Client: How does a nanobody grip a site made of a helix end, a glycine turn and a strand, where greasy side chains sit among polar groups that give up water only at a cost?

Consultant: It has to cover the nonpolar surface without stranding those polar groups. The structures and outcomes here are computed, so every effect on binding is presumably a fair guess and none is a measurement.

Client: The target is a DRBM domain-containing protein from Pisolithus: MSRVDPIVALNNYLQSIGQLTALSWKDSRSGSPHSPVWSSVCKIYGREYGTGTGAQKHIARGNAAAQTLEALRNEAGGG

The starting nanobody, numbered sequentially along its chain, is: QVQLQESGGGLVQAGGSLRLSCAASGRTFSIATVGWFRQAPGKEREFVAAINLRNGITYDADSVKGRFAISRDNAKNTVYLQMNSLKPEDTAVYYCAAAARRRDSSSGPYTEYWGQGTQVTVSS

In silico complex, binder last:
Amino acid sequence: MSRVDPIVALNNYLQSIGQLTALSWKDSRSGSPHSPVWSSVCKIYGREYGTGTGAQKHIARGNAAAQTLEALRNEAGGG
Amino acid sequence: QVQLQESGGGLVQAGGSLRLSCAASGRTFSIATVGWFRQAPGKEREFVAAINLRNGITYDADSVKGRFAISRDNAKNTVYLQMNSLKPEDTAVYYCAAAARRRDSSSGPYTEYWGQGTQVTVSS
């Protein structure tokens, strides 16, 4: 089953509203080397939006991107 | 449908200043956002600054906050990046990019248009 990558989905949304695709991340890792927990904050133009966690950095970033997209859509008032 | 031309790059000593220009031509009324990005050798392209032309709000990366300022001159269809307190770490090719519609401003998708880049070299 194919799923749209949340980061790709976020970039597509930004393009649809006339923004540049200027994502960046603030990542951190906690827990033990055997059970790491990654946390990521998704930034657009350097502004912090969504956060996410995961066992790997790319999972945390994807979850942060998904939360970011939800936040942007809610700001737009239900587009 | 939109063409972008960067200028103003060059060699400058650390602590110095440069102003980059991004001159837009073509369907310039369709541009919603203009931004600057940079890429140093061996590194990924990174966001520097952007301006939303509809509301004038500006954005800048943490690495350049307080040192760089983006601005616009709508009469000249030009966006500027004023770069102060330059550091060797700012050495890169700087690119201008614009999000603009390919069709009438009331409809159609936005796409990103890019300039060719201008080299900025900061010596110590």

Where do they meet?

Consultant: In CDR1, the binder's A32 rests on target G18, while T33 hydrogen-bonds to the G18 backbone and touches L20. Framework F37 covers target L20 and A22, and framework F47 joins A50 and Y59 of CDR2 around target Y45. In CDR3, A99 meets target G18 and L20, Y110 lies along S16 to G18, and E112 touches L20 and hydrogen-bonds to T21.

Client: What does N52L do in CDR2?

Consultant: It gives a better predicted binder and becomes the parent. Asparagine and leucine both just graze target Q19, so the contacts don't explain the gain.

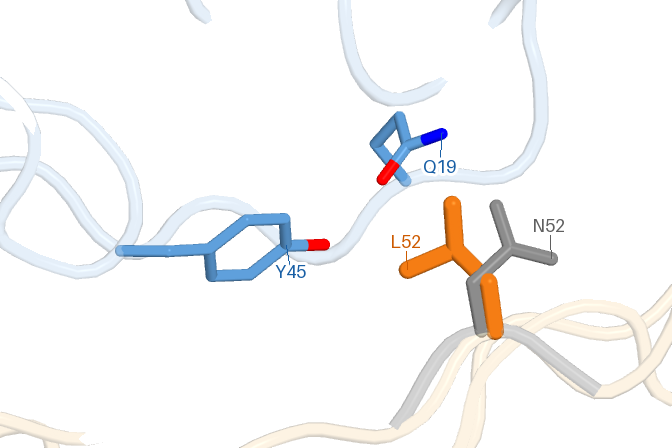
N52L near target Q19 and Y45, with the old side chain gray, the new one orange and target residues blue. The close-ups each come from a single predicted structure, whose polar contacts are dashed; only those that persist from model to model count as bonds in the text.

Client: And A32V+L52N+N55T+E112I?

Consultant: That design ranks far worse, and the model cannot place it reliably. It enlarges the residue against target G18, undoes the leucine edit and removes the side chain that hydrogen-bonds to T21. Binder N55 has no stable contact to lose. No single edit can be blamed.

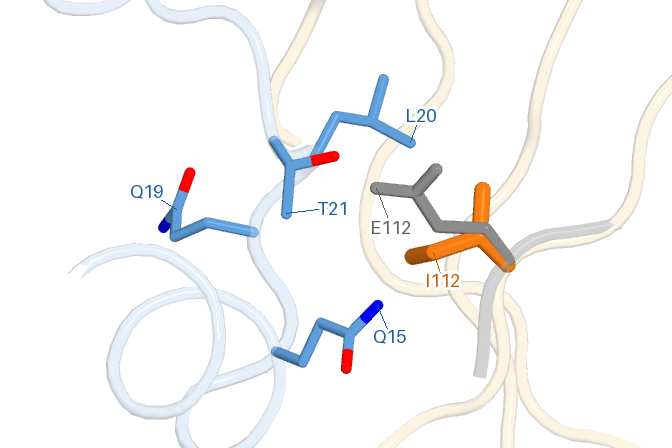
E112I laid onto the parent's pose, with target Q15, Q19, L20 and T21.

Client: What about A50S?

Consultant: It is predicted to be strongly deleterious, leaving the binding mode uncertain. The parent's alanine puts a methyl against target Y45. Serine adds a hydroxyl, which may lose water there without finding a partner.

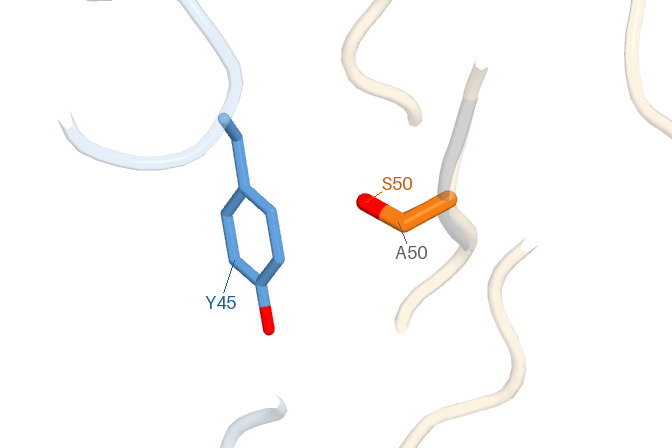
A50S laid onto the parent's pose beside target Y45.

Client: How does T33E+A98G+Y110P+E112T fare?

Consultant: It is a far poorer predicted binder, with no dependable placement. In the parent, T33 bonds to the target's G18 backbone, A98 brushes L20, Y110 covers Q15 to G18 and E112 bonds to T21. Glycine and proline also alter the flexibility of CDR3, so the causes can't be separated.

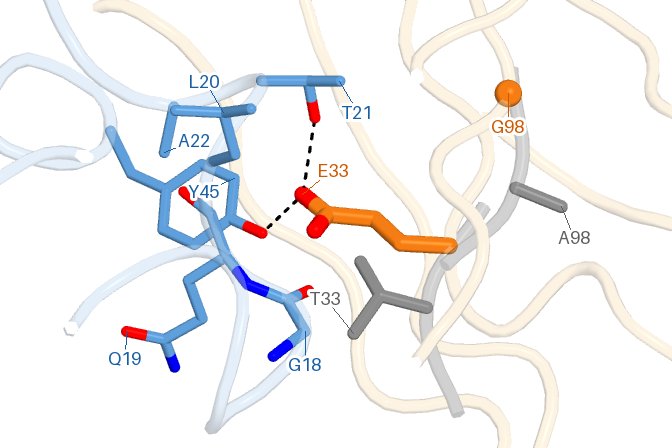
T33E and A98G near target G18 to A22 and Y45.

Client: What happens with P109A in CDR3?

Consultant: It is predicted to weaken binding greatly, and no trustworthy pose emerges. The proline has no lasting target contact, so contacts offer no explanation. Its ring may steady the loop in this particular parent.

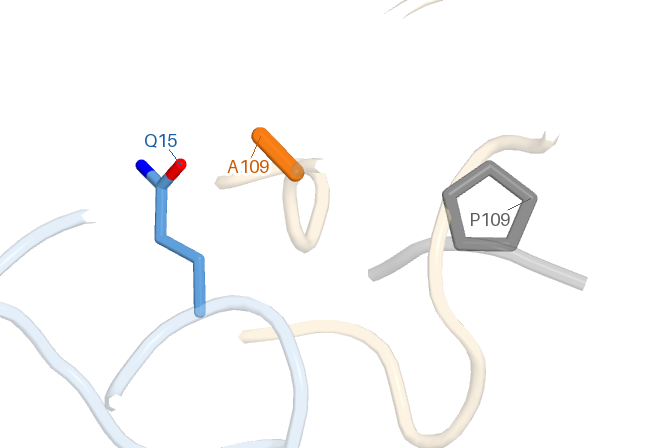
P109A laid onto the parent's pose near target Q15.

Client: And Y59D?

Consultant: It ranks far worse, with the pose unresolved. The parent's tyrosine lies against target Y45 and R47. Aspartate might seem a match for arginine, but it is short and costly to dehydrate, and losing the ring beside Y45 probably matters more.

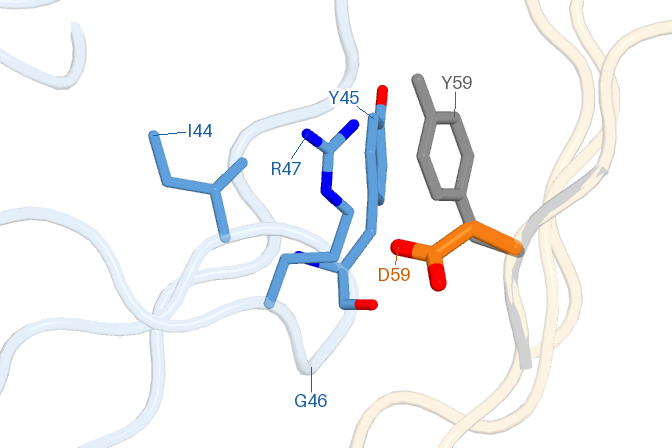
Y59D laid onto the parent's pose, with target I44, Y45, G46 and R47.

Client: What does L52F bring?

Consultant: A much poorer predicted binder. Where leucine only skims target Q19, phenylalanine presses against both Q19 and Y45. The added contact doesn't account for the loss, though the rigid ring may be an awkward fit.

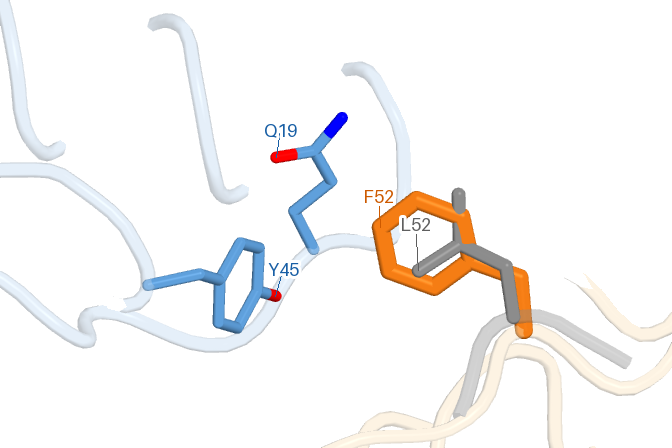
L52F beside target Q19 and Y45.

Client: How about Y110L?

Consultant: The edit is predicted to be highly deleterious, and the model finds no convincing arrangement. Tyrosine spans target Q15 to G18, at the end of the helix. A smaller, branched leucine presumably cannot cover that stretch as a flat ring does.

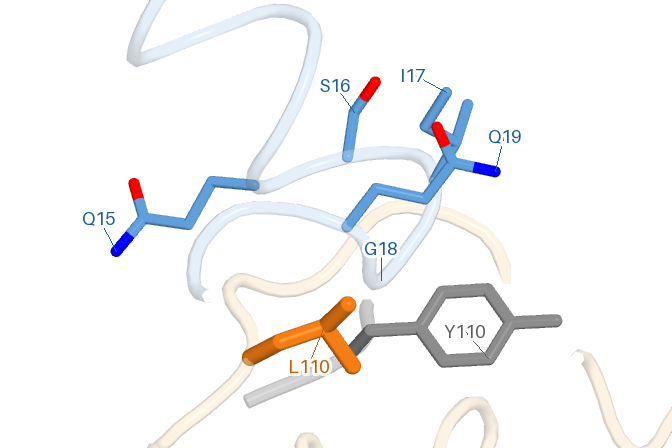
Y110L with target Q15 to Q19.

Client: And L52W+Y59W+A98V+A99T?

Consultant: Together they rank far worse. Binder T99 gains a hydrogen bond to the target's G18 backbone and reaches Q19 and L20. However, W59 keeps Y45 without R47, Y110 loses S16, and W52 and V98 make only glancing contacts. All four residues grow, so crowding is plausible, and the new bond doesn't rescue the set.

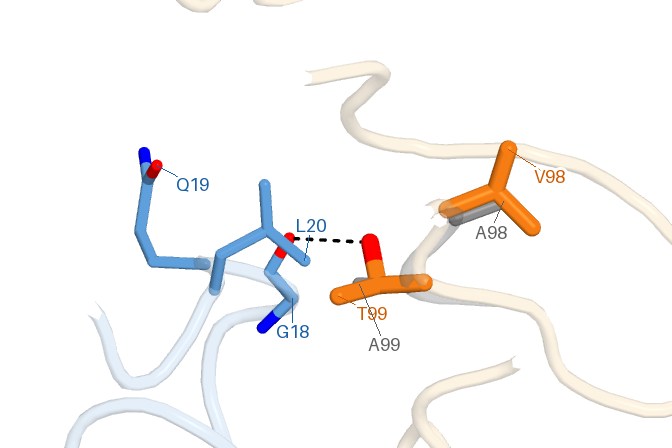
A99T and A98V near target G18, Q19 and L20.

Client: What of T33S+G35A+Y59I+Y110F?

Consultant: The combination is predicted to weaken binding sharply and yields no reliable pose. It removes a methyl from T33, which touches target L20, and adds one at G35, which grazes that same leucine. It also takes away the ring beside Y45 and the hydroxyl of Y110. Any of these could contribute.

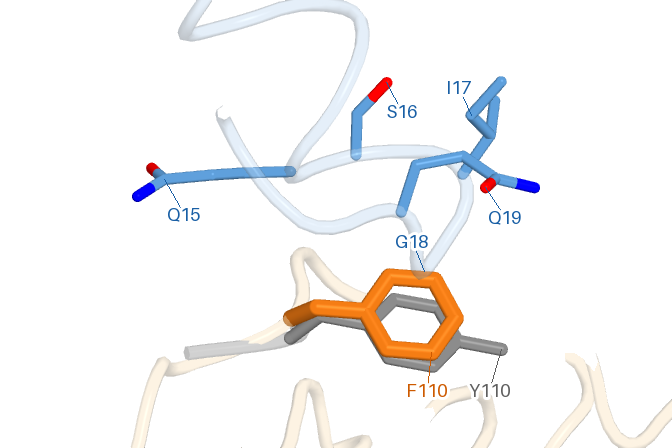
Y110F laid onto the parent's pose, with target Q15 to Q19.

Client: What does E112L do?

Consultant: It is a far better predicted binder and becomes the parent, keeping L52. Leucine gives up glutamate's hydrogen bonds to target T21 but still lies against L20 and T21. The pose shifts: binder T33 and F37 move from L20 to T21, T33 gains a hydrogen bond there, and F37 leaves A22. A nonpolar side chain likely suits L20 better than a charge, while T33 supplies T21 with a polar partner. The earlier isoleucine here came with other edits, so it doesn't test that idea.

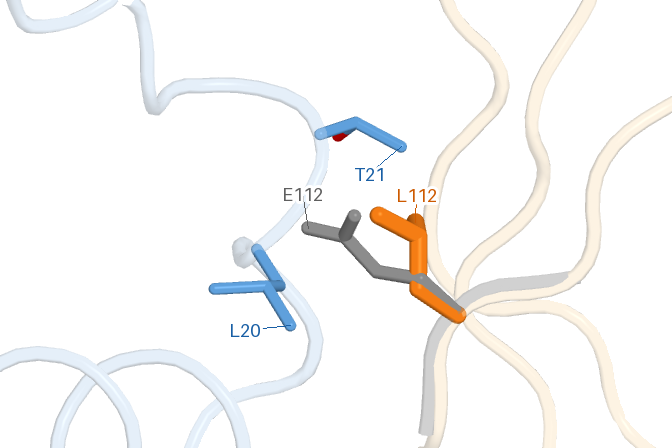
E112L at target L20 and T21, with the old binder laid onto the new pose.

Client: And A97D, at the base of CDR3?

Consultant: It ranks far worse, with no credible placement. Alanine only brushes target T21, so there is little contact to lose. The likelier trouble is a charge in a sheltered spot.

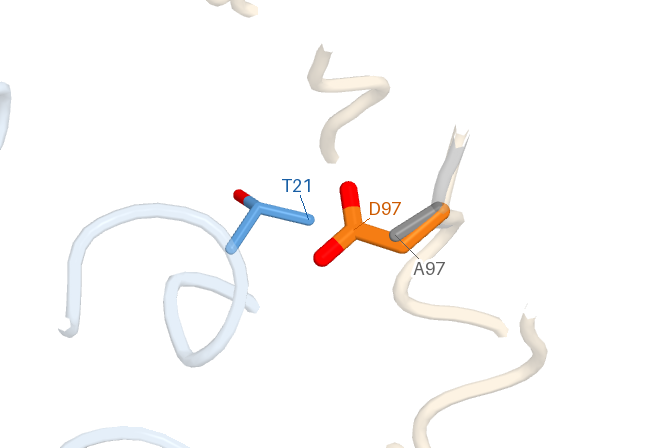
A97D laid onto the parent's pose near target T21.

Client: How does A32V+L52F+Y59N+A97M do?

Consultant: It is predicted to be severely deleterious, and its pose is uncertain. It adds bulk beside target G18, Q19 and T21 and removes the ring against Y45. L52F ranks much worse alone in an earlier parent, but its share here is unknown.

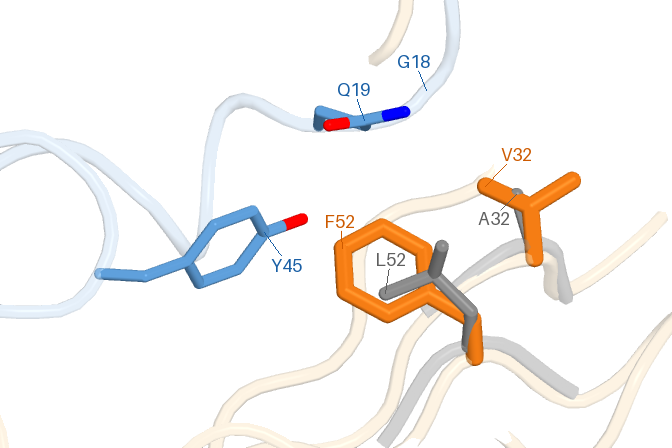
L52F and A32V laid onto the parent's pose, with target G18, Q19 and Y45.

Client: What about A98R?

Consultant: That makes a far poorer predicted binder. Alanine grazes target T21, whereas arginine finds no steady partner. Binder T33 trades its packing against T21 for Q19, and framework E44 loses a hydrogen bond to the target's D27 backbone. The long, charged side chain seems to disturb the fit around it.

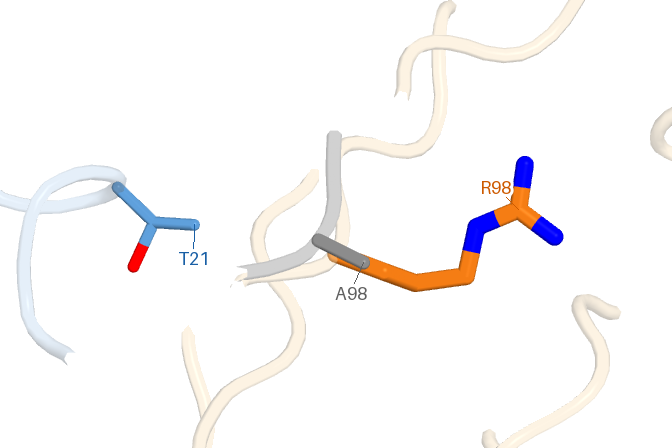
A98R near target T21.

Client: And T28S+Y59H+P109A+T111P?

Consultant: This set is predicted to strengthen binding and becomes the parent. Histidine keeps a ring against target Y45. Position 109, which touches target Q15 in the shifted pose, still does so as alanine. Position 111 skims Q15 before and after, position 28 has no stable contact either way, and Y110 loses target I17. The contacts don't explain the gain, although the new proline might stiffen CDR3.

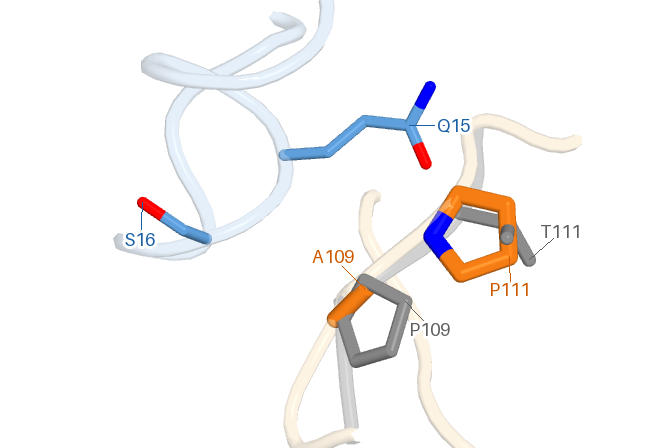
P109A and T111P near target Q15 and S16.

Client: What does A109P do?

Consultant: It is predicted to be neutral, so the parent keeps alanine. Both residues rest against target Q15. The previous gain therefore seems to come from somewhere among T28S, Y59H and T111P. The earlier penalty for alanine apparently depends on context, perhaps on the pose or on having no proline at 111.

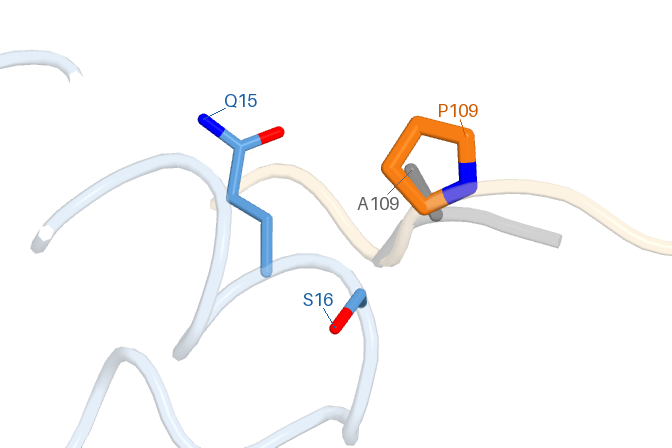
A109P near target Q15 and S16.

Client: Which design is best overall?

Consultant: The one carrying T28S+N52L+Y59H+P109A+T111P+E112L, a far better predicted binder than the start, with a confidently modelled interface: QVQLQESGGGLVQAGGSLRLSCAASGRSFSIATVGWFRQAPGKEREFVAAILLRNGITHDADSVKGRFAISRDNAKNTVYLQMNSLKPEDTAVYYCAAAARRRDSSSGAYPLYWGQGTQVTVSS

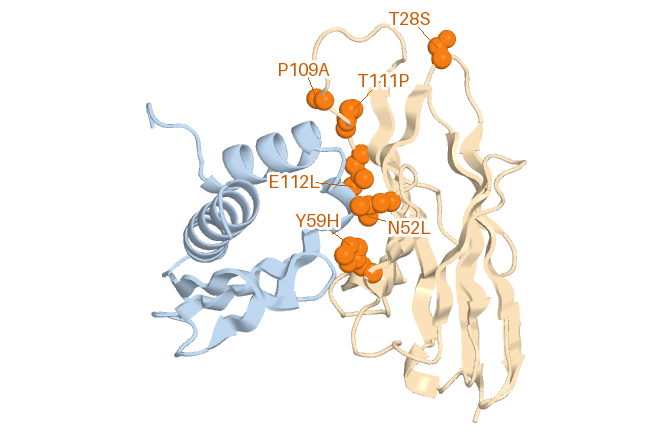
The whole final complex, with the target pale blue, the binder pale orange and the side chains that differ from the start as orange spheres.

Client: So what does this target want from a binder?

Consultant: The predictions favor leucine at binder 112 against target L20 and T21, with F37 alongside and T33 hydrogen-bonding to T21 and the G18 backbone. Alanines at 32 and 99 sit against G18, as does tyrosine 110, whose backbone bonds to that of Q15. Around target Y45, the favored arrangement is F47, a small nonpolar residue at 50 and a ring such as histidine or tyrosine at 59. Binder E44 reaches target K26 and the D27 backbone, despite lying near the like charge of D27.

At 52, leucine is preferred to asparagine or phenylalanine. The predictions argue against serine at 50, aspartate at 59 or 97, arginine at 98 and leucine at 110. Position 109 accepts alanine or proline in the final design, but that tolerance shouldn't be assumed in another parent.